The target is the transcriptional regulator MntR from Flavobacterium.

Target sequence: MTPSEQEYLKQIYLYTHKQNENVSTNALALLVSTKASSVTDMVKKLAAKDLVVHNPYYGTSLSESGEREAIIILRRYLFWQLLLVRKLKIENVEAAALATQLQAVNSDMLSEKLFAFLDCPRHDIFGKFIPGSPDRK

Starting nanobody, numbered sequentially along the chain: QVQLVEYGGGSVQAGGYLRLSCVASGSLSSFNVAGWYRQAPGKERELVASITFTGSTNYADSVKGRFTISRDNAKNTVYLQMNSLKPEDTAVYYCAAVRLGLFVDLYWGQGTQVTVSS

Structure prediction before any mutation:
């Protein structure tokens, strides 16, 4: 799974769970900082992998497997964000940009070590609940 | 609560130019990305241009080379410079921004009309 694919899954998760609605191609283009035609191509690729459900009229949501992957990616992002802000004192906007790059480091061992190092956090830097790992169920 | 207000819409002849401004009531430096959308009658709202905190920009193919997005954090303002306007650019233009620091806090302006006559 490419870094771009990971960012799409995370952004679809965050949008659909916050707004309680499917995400349109044009909204997703803003969220992932690209043009709408690139979003359309990526959503088709993700749908072919059974990670998203896309409807031209109703927009895009995650499949069950897409949601599991998105939560894993989001947890990596949030752990990096916590480290960067709380331990390294990096400003929130810069820390978010760095965490978006770091979330692509796909190592369960690193993620588990980071989680333990951060004292098993339950909340992100804004006080929002960090979703539980889907792999422990 | 953050509010976005658009300015600079109006009527212009084809080939002309307009500059739109989007003024944020809060600090613009707290937004991860901002952009301009447009919606023509009977069409879906489409993303025209976006700019990230780091200055990366993206444009719809239909406006590339003619429109330029920029931001001035000191003025809490996002600009859209629209050159070589065409009748197809006629739409209501909306500012949008994603506030960093929470999951997805997406904010919309009220819109400003741009009319390009031939």

All structures here are computed, and every effect on binding is a judgement from a predicted interface, not a measurement.

## Trial 1: an edit in each CDR

The binder receives Val33Met, Asn58Gln and Gly101Trp. Val33 in CDR1 packs against target Leu30, Asn58 in CDR2 hydrogen-bonds to the backbone of target Ser33 and touches Thr34, and Gly101 in CDR3 grazes target Phe126.

The result is a far poorer predicted binder, with no reliable placement on the target. All three side chains grow, so crowding is plausible, but no single edit can be blamed.

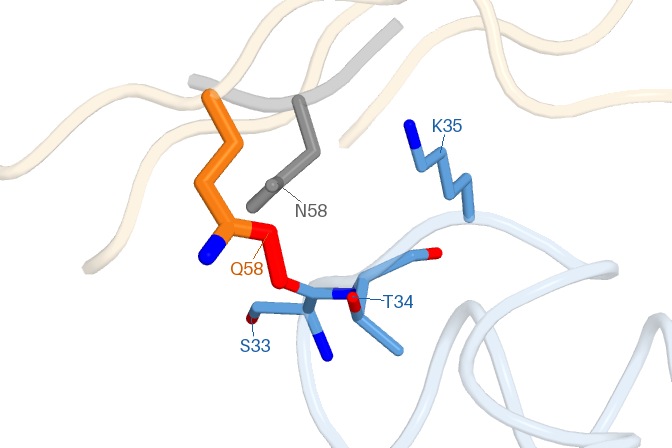
Asn58Gln beside target Ser33, Thr34 and Lys35, with the old side chain gray, the new one orange and target residues blue. Only one of the repeated predictions is pictured each time, with dashes for its possible hydrogen bonds; the text follows the consensus of the predictions, so the two can differ.

## Trial 2: positions 33, 101 and 103

The starting design now takes Val33Asn, Gly101Glu and Phe103Tyr. Val33 and Gly101 lie by target Leu30 and Phe126 respectively, while Phe103 in CDR3 rests on target Leu14.

This variant comes out ahead in the prediction and becomes the working design. Asn33 keeps the Leu30 contact and hydrogen-bonds to the backbone of target Leu30 and Leu31, which valine's side chain cannot do. Glu101 packs on Phe126, and Tyr103 also reaches target His17 and Lys18. Any of these could contribute.

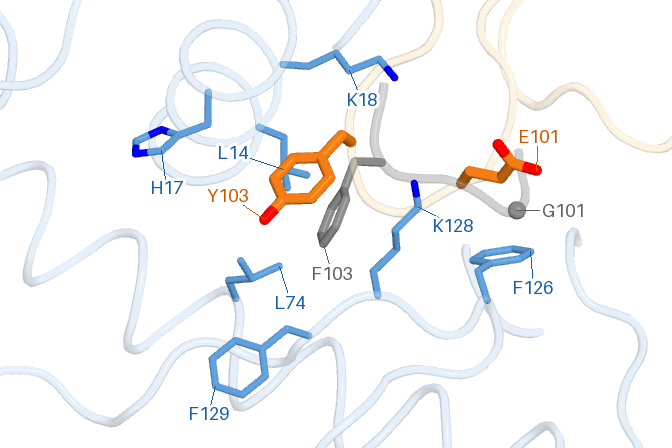
Phe103Tyr and Gly101Glu with target Leu14, His17, Lys18 and Phe126.

## Trial 3: small residues in CDR1 and CDR2

The edits are Ser30Tyr, Gly35Ser and Ser50Ala. Binder Ser30 has no lasting target contact, Gly35 skims target Leu30, and Ser50 lies lightly against target Leu30, Ser33 and Thr34.

Together they are expected to hurt badly, and no dependable complex emerges. Such faint original contacts do not explain the loss.

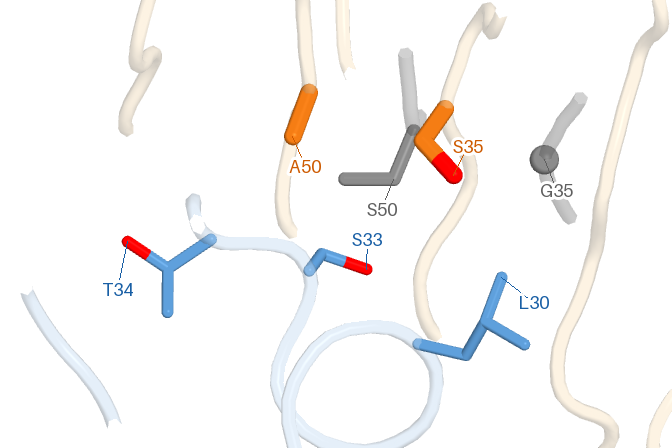
Ser50Ala and Gly35Ser near target Leu30, Ser33 and Thr34.

## Trial 4: position 50

Ser50Thr adds a methyl group to the CDR2 residue that brushes target Leu30, Ser33 and Thr34.

The prediction is essentially unchanged, so Ser50 stays. Thr50 packs on Leu30 and Ser33 and hydrogen-bonds to the latter, while binder Leu100 replaces Glu101 against target Phe126. Added contacts need not improve an interface overall.

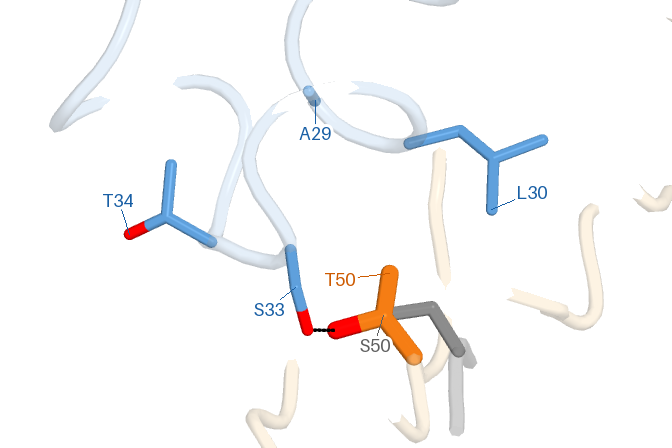
Ser50Thr with target Ala29, Leu30, Ser33 and Thr34.

## Trial 5: position 100

Leu100Gln puts an amide in place of a CDR3 leucine that packs on target Asn92 and Val93.

It gives a much better predicted binder and joins the working design. Gln100 leaves those residues and hydrogen-bonds to target Gln11. Binder Val104 gains a backbone-to-backbone hydrogen bond with target Leu14, although binder Phe53 loses touch with Val93. Glutamine's length and polar tip probably help seat the loop against the target helix bearing Gln11 and Leu14.

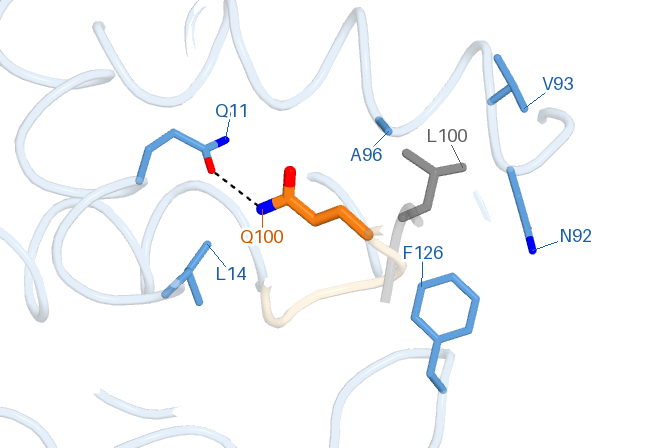
Leu100Gln among target Gln11, Leu14, Asn92 and Val93.

## Trial 6: position 33

Asn33Tyr replaces the CDR1 amide that packs on target Leu30 and bonds to the backbone of Leu30 and Leu31.

The variant falls far behind in the prediction and has no credible binding position. A large ring probably cannot fit this close to the target backbone, where the smaller valine and asparagine both do.

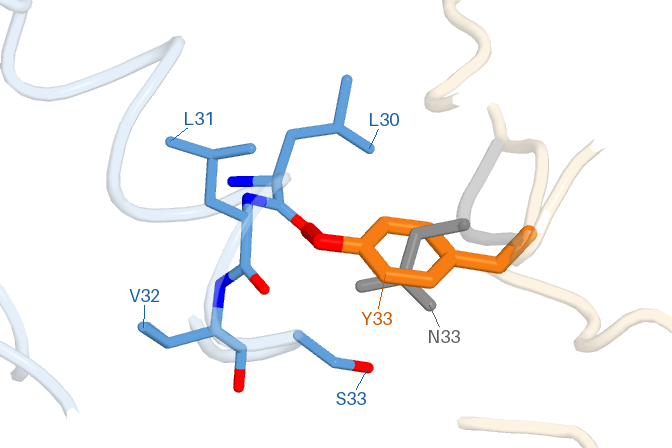
Asn33Tyr beside target Leu30, Leu31 and Ser33.

## Trial 7: position 101

Glu101Arg reverses the charge of the CDR3 residue lying on target Phe126.

The edit is expected neither to help nor to hurt, and Glu101 remains. Arginine packs on the same ring, suggesting that the contact depends on the side chain's carbon stem more than its charge.

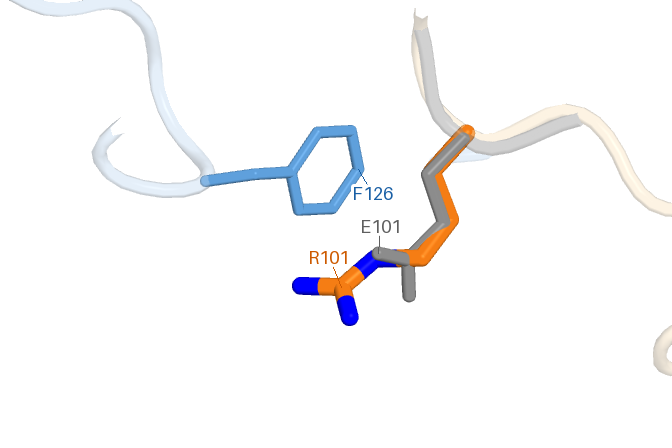
Glu101Arg against target Phe126.

## Trial 8: positions 33, 100 and 101

Asn33Ile and Gln100Met accompany Glu101Arg. Asn33 bonds to the backbone of target Leu30 and Leu31, Gln100 bonds to target Gln11, and Glu101 touches target Phe126.

This is a much poorer predicted binder, and the model cannot place it with confidence. Since Arg101 alone is neutral, suspicion falls on exchanging the two amides for hydrophobic side chains, though their shares cannot be separated.

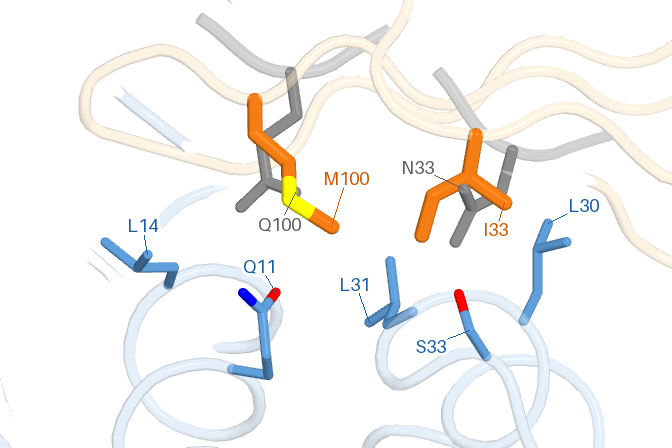
Asn33Ile and Gln100Met with target Gln11, Leu30 and Leu31.

## Trial 9: position 104

Val104Met lengthens a CDR3 residue that nestles among target Leu14, Tyr15 and Leu31, with its backbone hydrogen-bonded to Leu14 and Gln19.

The change is expected to hurt greatly. Met104 touches target Gln11, Leu14 and Leu31, but the Tyr15 contact and the backbone bonds disappear, as does the bond from binder Gln100 to Gln11. The site seems sized for compact valine, with a longer chain displacing the loop.

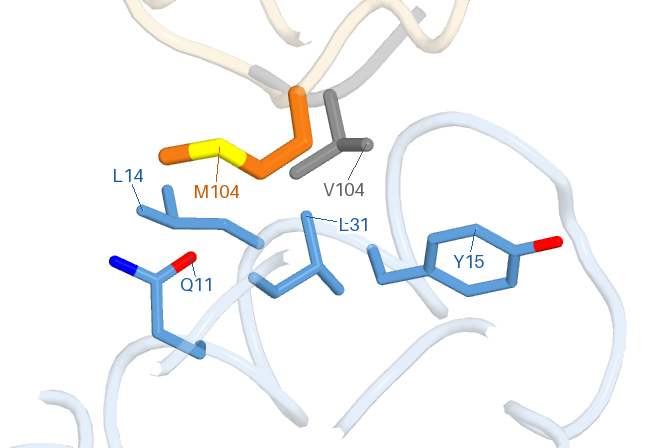
Val104Met among target Gln11, Leu14, Tyr15 and Leu31.

## Trial 10: positions 98, 101 and 104

CDR3 takes Val98Phe, Glu101Val and Val104Tyr. Val98 packs on target Leu30 and Leu31, Glu101 on Phe126, and Val104 on Leu14, Tyr15 and Leu31.

The design comes out far behind, with no trustworthy predicted arrangement. Two rings may overfill the space around Leu31. That fits the methionine result at 104, although no edit is isolated here.

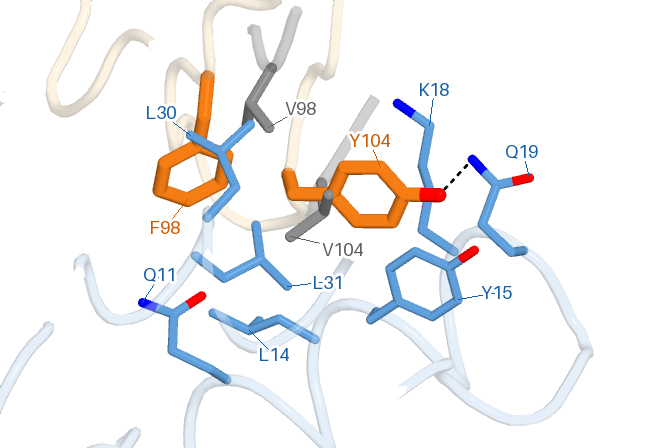
Val104Tyr and Val98Phe with target Leu14, Tyr15, Leu30 and Leu31.

## Trial 11: positions 100, 103 and 105

The edits are Gln100Ala, Tyr103Asn and Asp105Thr. Gln100 bonds to target Gln11, Tyr103 covers target Leu14 and Lys18, and CDR3's Asp105 forms a salt bridge with Lys18.

A far poorer predicted binder results. Ala100 makes no sustained contact, Asn103 keeps only Lys18, and uncharged Thr105 merely grazes Lys18 and Gln19. Binder Leu102 also loses packing, and Val104 its backbone bond to Leu14. Several supports for the loop appear to go at once.

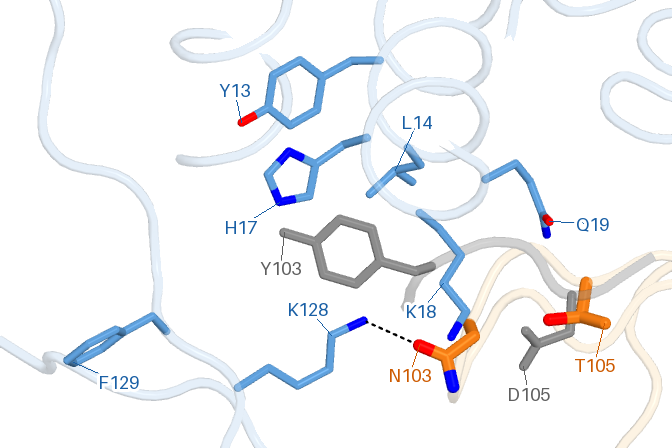
Tyr103Asn and Asp105Thr near target Leu14, Lys18 and Gln19.

## Trial 12: positions 100, 103 and 106

Gln100Asn, Tyr103Phe and Leu106Met are conservative CDR3 edits. The old residues contact target Gln11, the Leu14 and Lys18 pair, and Tyr15, respectively.

The set is expected to hurt. Asn100 hardly reaches Gln11, and Met106 moves from Tyr15 to target Ala27 and Leu30. Phe103 retains the ring's packing and adds target His17, so the shortened amide or the move away from Tyr15 seems the likelier cause.

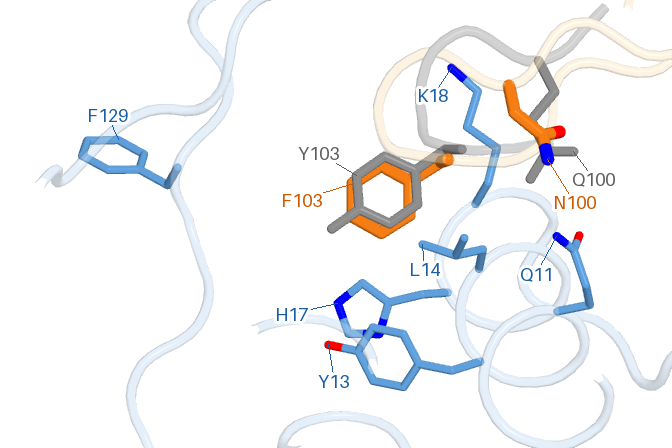
Tyr103Phe and Gln100Asn with target Gln11, Leu14, His17 and Lys18.

## Trial 13: positions 34, 102 and 103

The binder takes Ala34Leu, Leu102Tyr and Tyr103Pro. Ala34 in CDR1 skims target Leu30, Leu102 in CDR3 packs on target Leu14, Leu78 and Lys128, and Tyr103 lies on Leu14 and Lys18.

In the prediction it lands far behind. Leu34 gains nothing, Tyr102 trades Leu78 for target Leu74 and Pro131, and Pro103 keeps only Lys18. Binder Val104 loses its backbone bonds to target Leu14 and Gln19, perhaps because the neighbouring proline restricts the loop's shape.

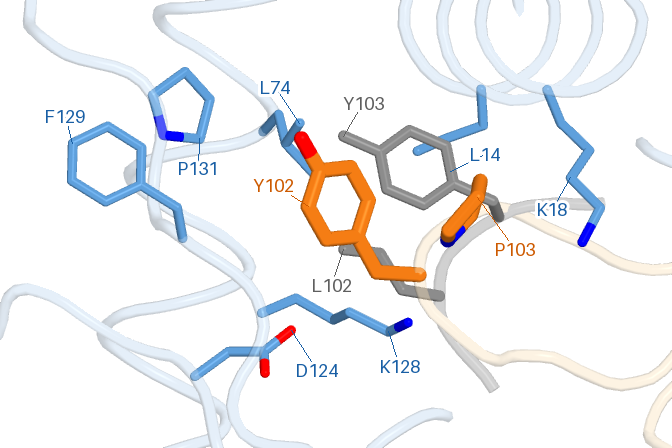
Leu102Tyr and Tyr103Pro with target Leu14, Lys18, Leu74, Lys128 and Pro131.

## Trial 14: positions 54, 101 and 102

Thr54Gly, Glu101Arg and Leu102Asn are made together. Thr54 in CDR2 has no regular target contact, Glu101 rests on target Phe126, and Leu102 on target Leu14, Leu78 and Lys128.

This is a better predicted binder, and all three edits enter the working design. Asn102 hydrogen-bonds to target Gln81 and Asp124 and joins Arg101 on Phe126. Binder Tyr103 gains target Tyr13 and Lys128, and Phe53 regains target Val93. Gly54 makes no steady contact and Arg101 alone is neutral, so Asn102 finding polar partners is the likeliest explanation, though it is not tested alone.

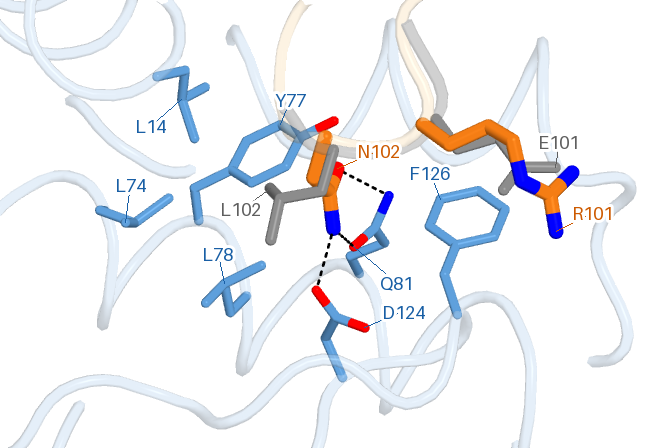
Leu102Asn and Glu101Arg with target Leu78, Gln81, Asp124 and Phe126.

## Trial 15: positions 35, 101 and 105

The edits are Gly35Lys, Arg101Tyr and Asp105Glu. Binder Gly35 sits close to target Leu30, Arg101 packs on target Phe126, and Asp105 pairs with target Lys18.

They are expected to hurt severely, and no convincing complex forms. Both failed sets that alter Gly35 give it a side chain, hinting at limited room, but the other edits may equally be responsible.

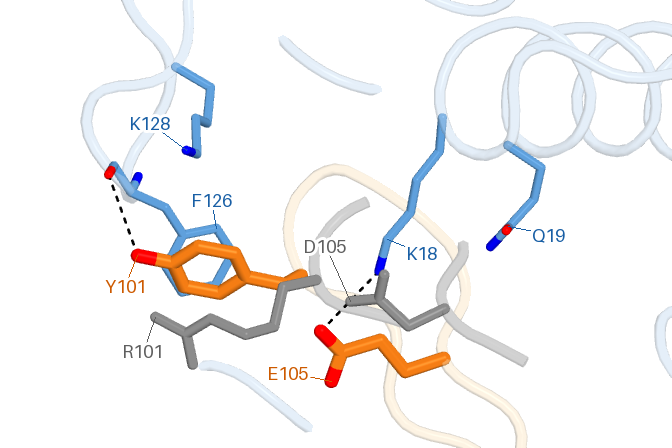
Arg101Tyr and Asp105Glu near target Lys18, Gln19, Phe126 and Lys128.

## Trial 16: positions 102, 103 and 105

CDR3 receives Asn102His, Tyr103Trp and Asp105Asn. Asn102 bonds to target Gln81 and Asp124, Tyr103 packs on target Tyr13, Leu14, Lys18 and Lys128, and Asp105 makes the Lys18 salt bridge.

The variant comes out behind in the prediction. His102 keeps the Asp124 bond but not the one to Gln81, Trp103 exchanges Tyr13 and Lys128 for target His17, and neutral Asn105 cannot form the salt bridge. Binder Leu106 also leaves target Tyr15. These losses may add up.

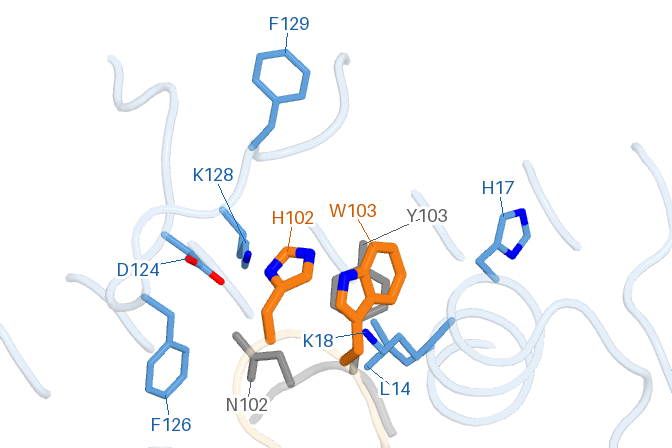
Tyr103Trp and Asn102His with target Leu14, His17, Lys18, Asp124 and Lys128.

## The overall best design

The design from trial 14 is the best, and a far better predicted binder than the start. It carries Val33Asn, Thr54Gly, Leu100Gln, Gly101Arg, Leu102Asn and Phe103Tyr.

Final sequence: QVQLVEYGGGSVQAGGYLRLSCVASGSLSSFNNAGWYRQAPGKERELVASITFGGSTNYADSVKGRFTISRDNAKNTVYLQMNSLKPEDTAVYYCAAVRQRNYVDLYWGQGTQVTVSS

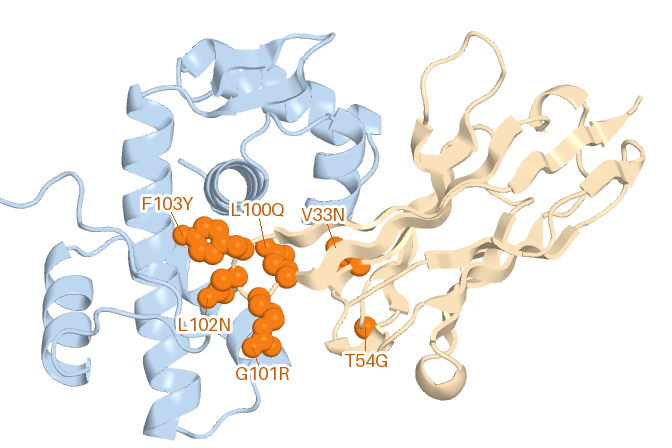
The final complex, with the target pale blue, the binder pale orange and side chains that differ from the start as orange spheres.

## What the target wants

The predictions favor well-placed amides on the binder: Gln100 reaching target Gln11, Asn33 against the backbone of target Leu30 and Leu31, and Asn102 between target Gln81 and Asp124. Only Gln100's benefit is shown in isolation.

They also favor compact valines at binder 98 and 104 around target Leu31, a ring at 103 over target Leu14 and Lys18, Asp105 opposite Lys18, and Leu106 on target Tyr15. Position 101 accepts a long side chain of either charge against target Phe126.

Outside CDR3, binder Tyr37, Arg45 and Leu47 hydrogen-bond to target Asn26, and Asp61 pairs with target Lys35. These framework contacts persist but are never tested.

The clearest things to avoid are a bulky ring at binder 33 and a longer side chain at 104. Combined edits also caution against shortening Gln100, neutralising Asp105, placing proline at 103 or enlarging Gly35.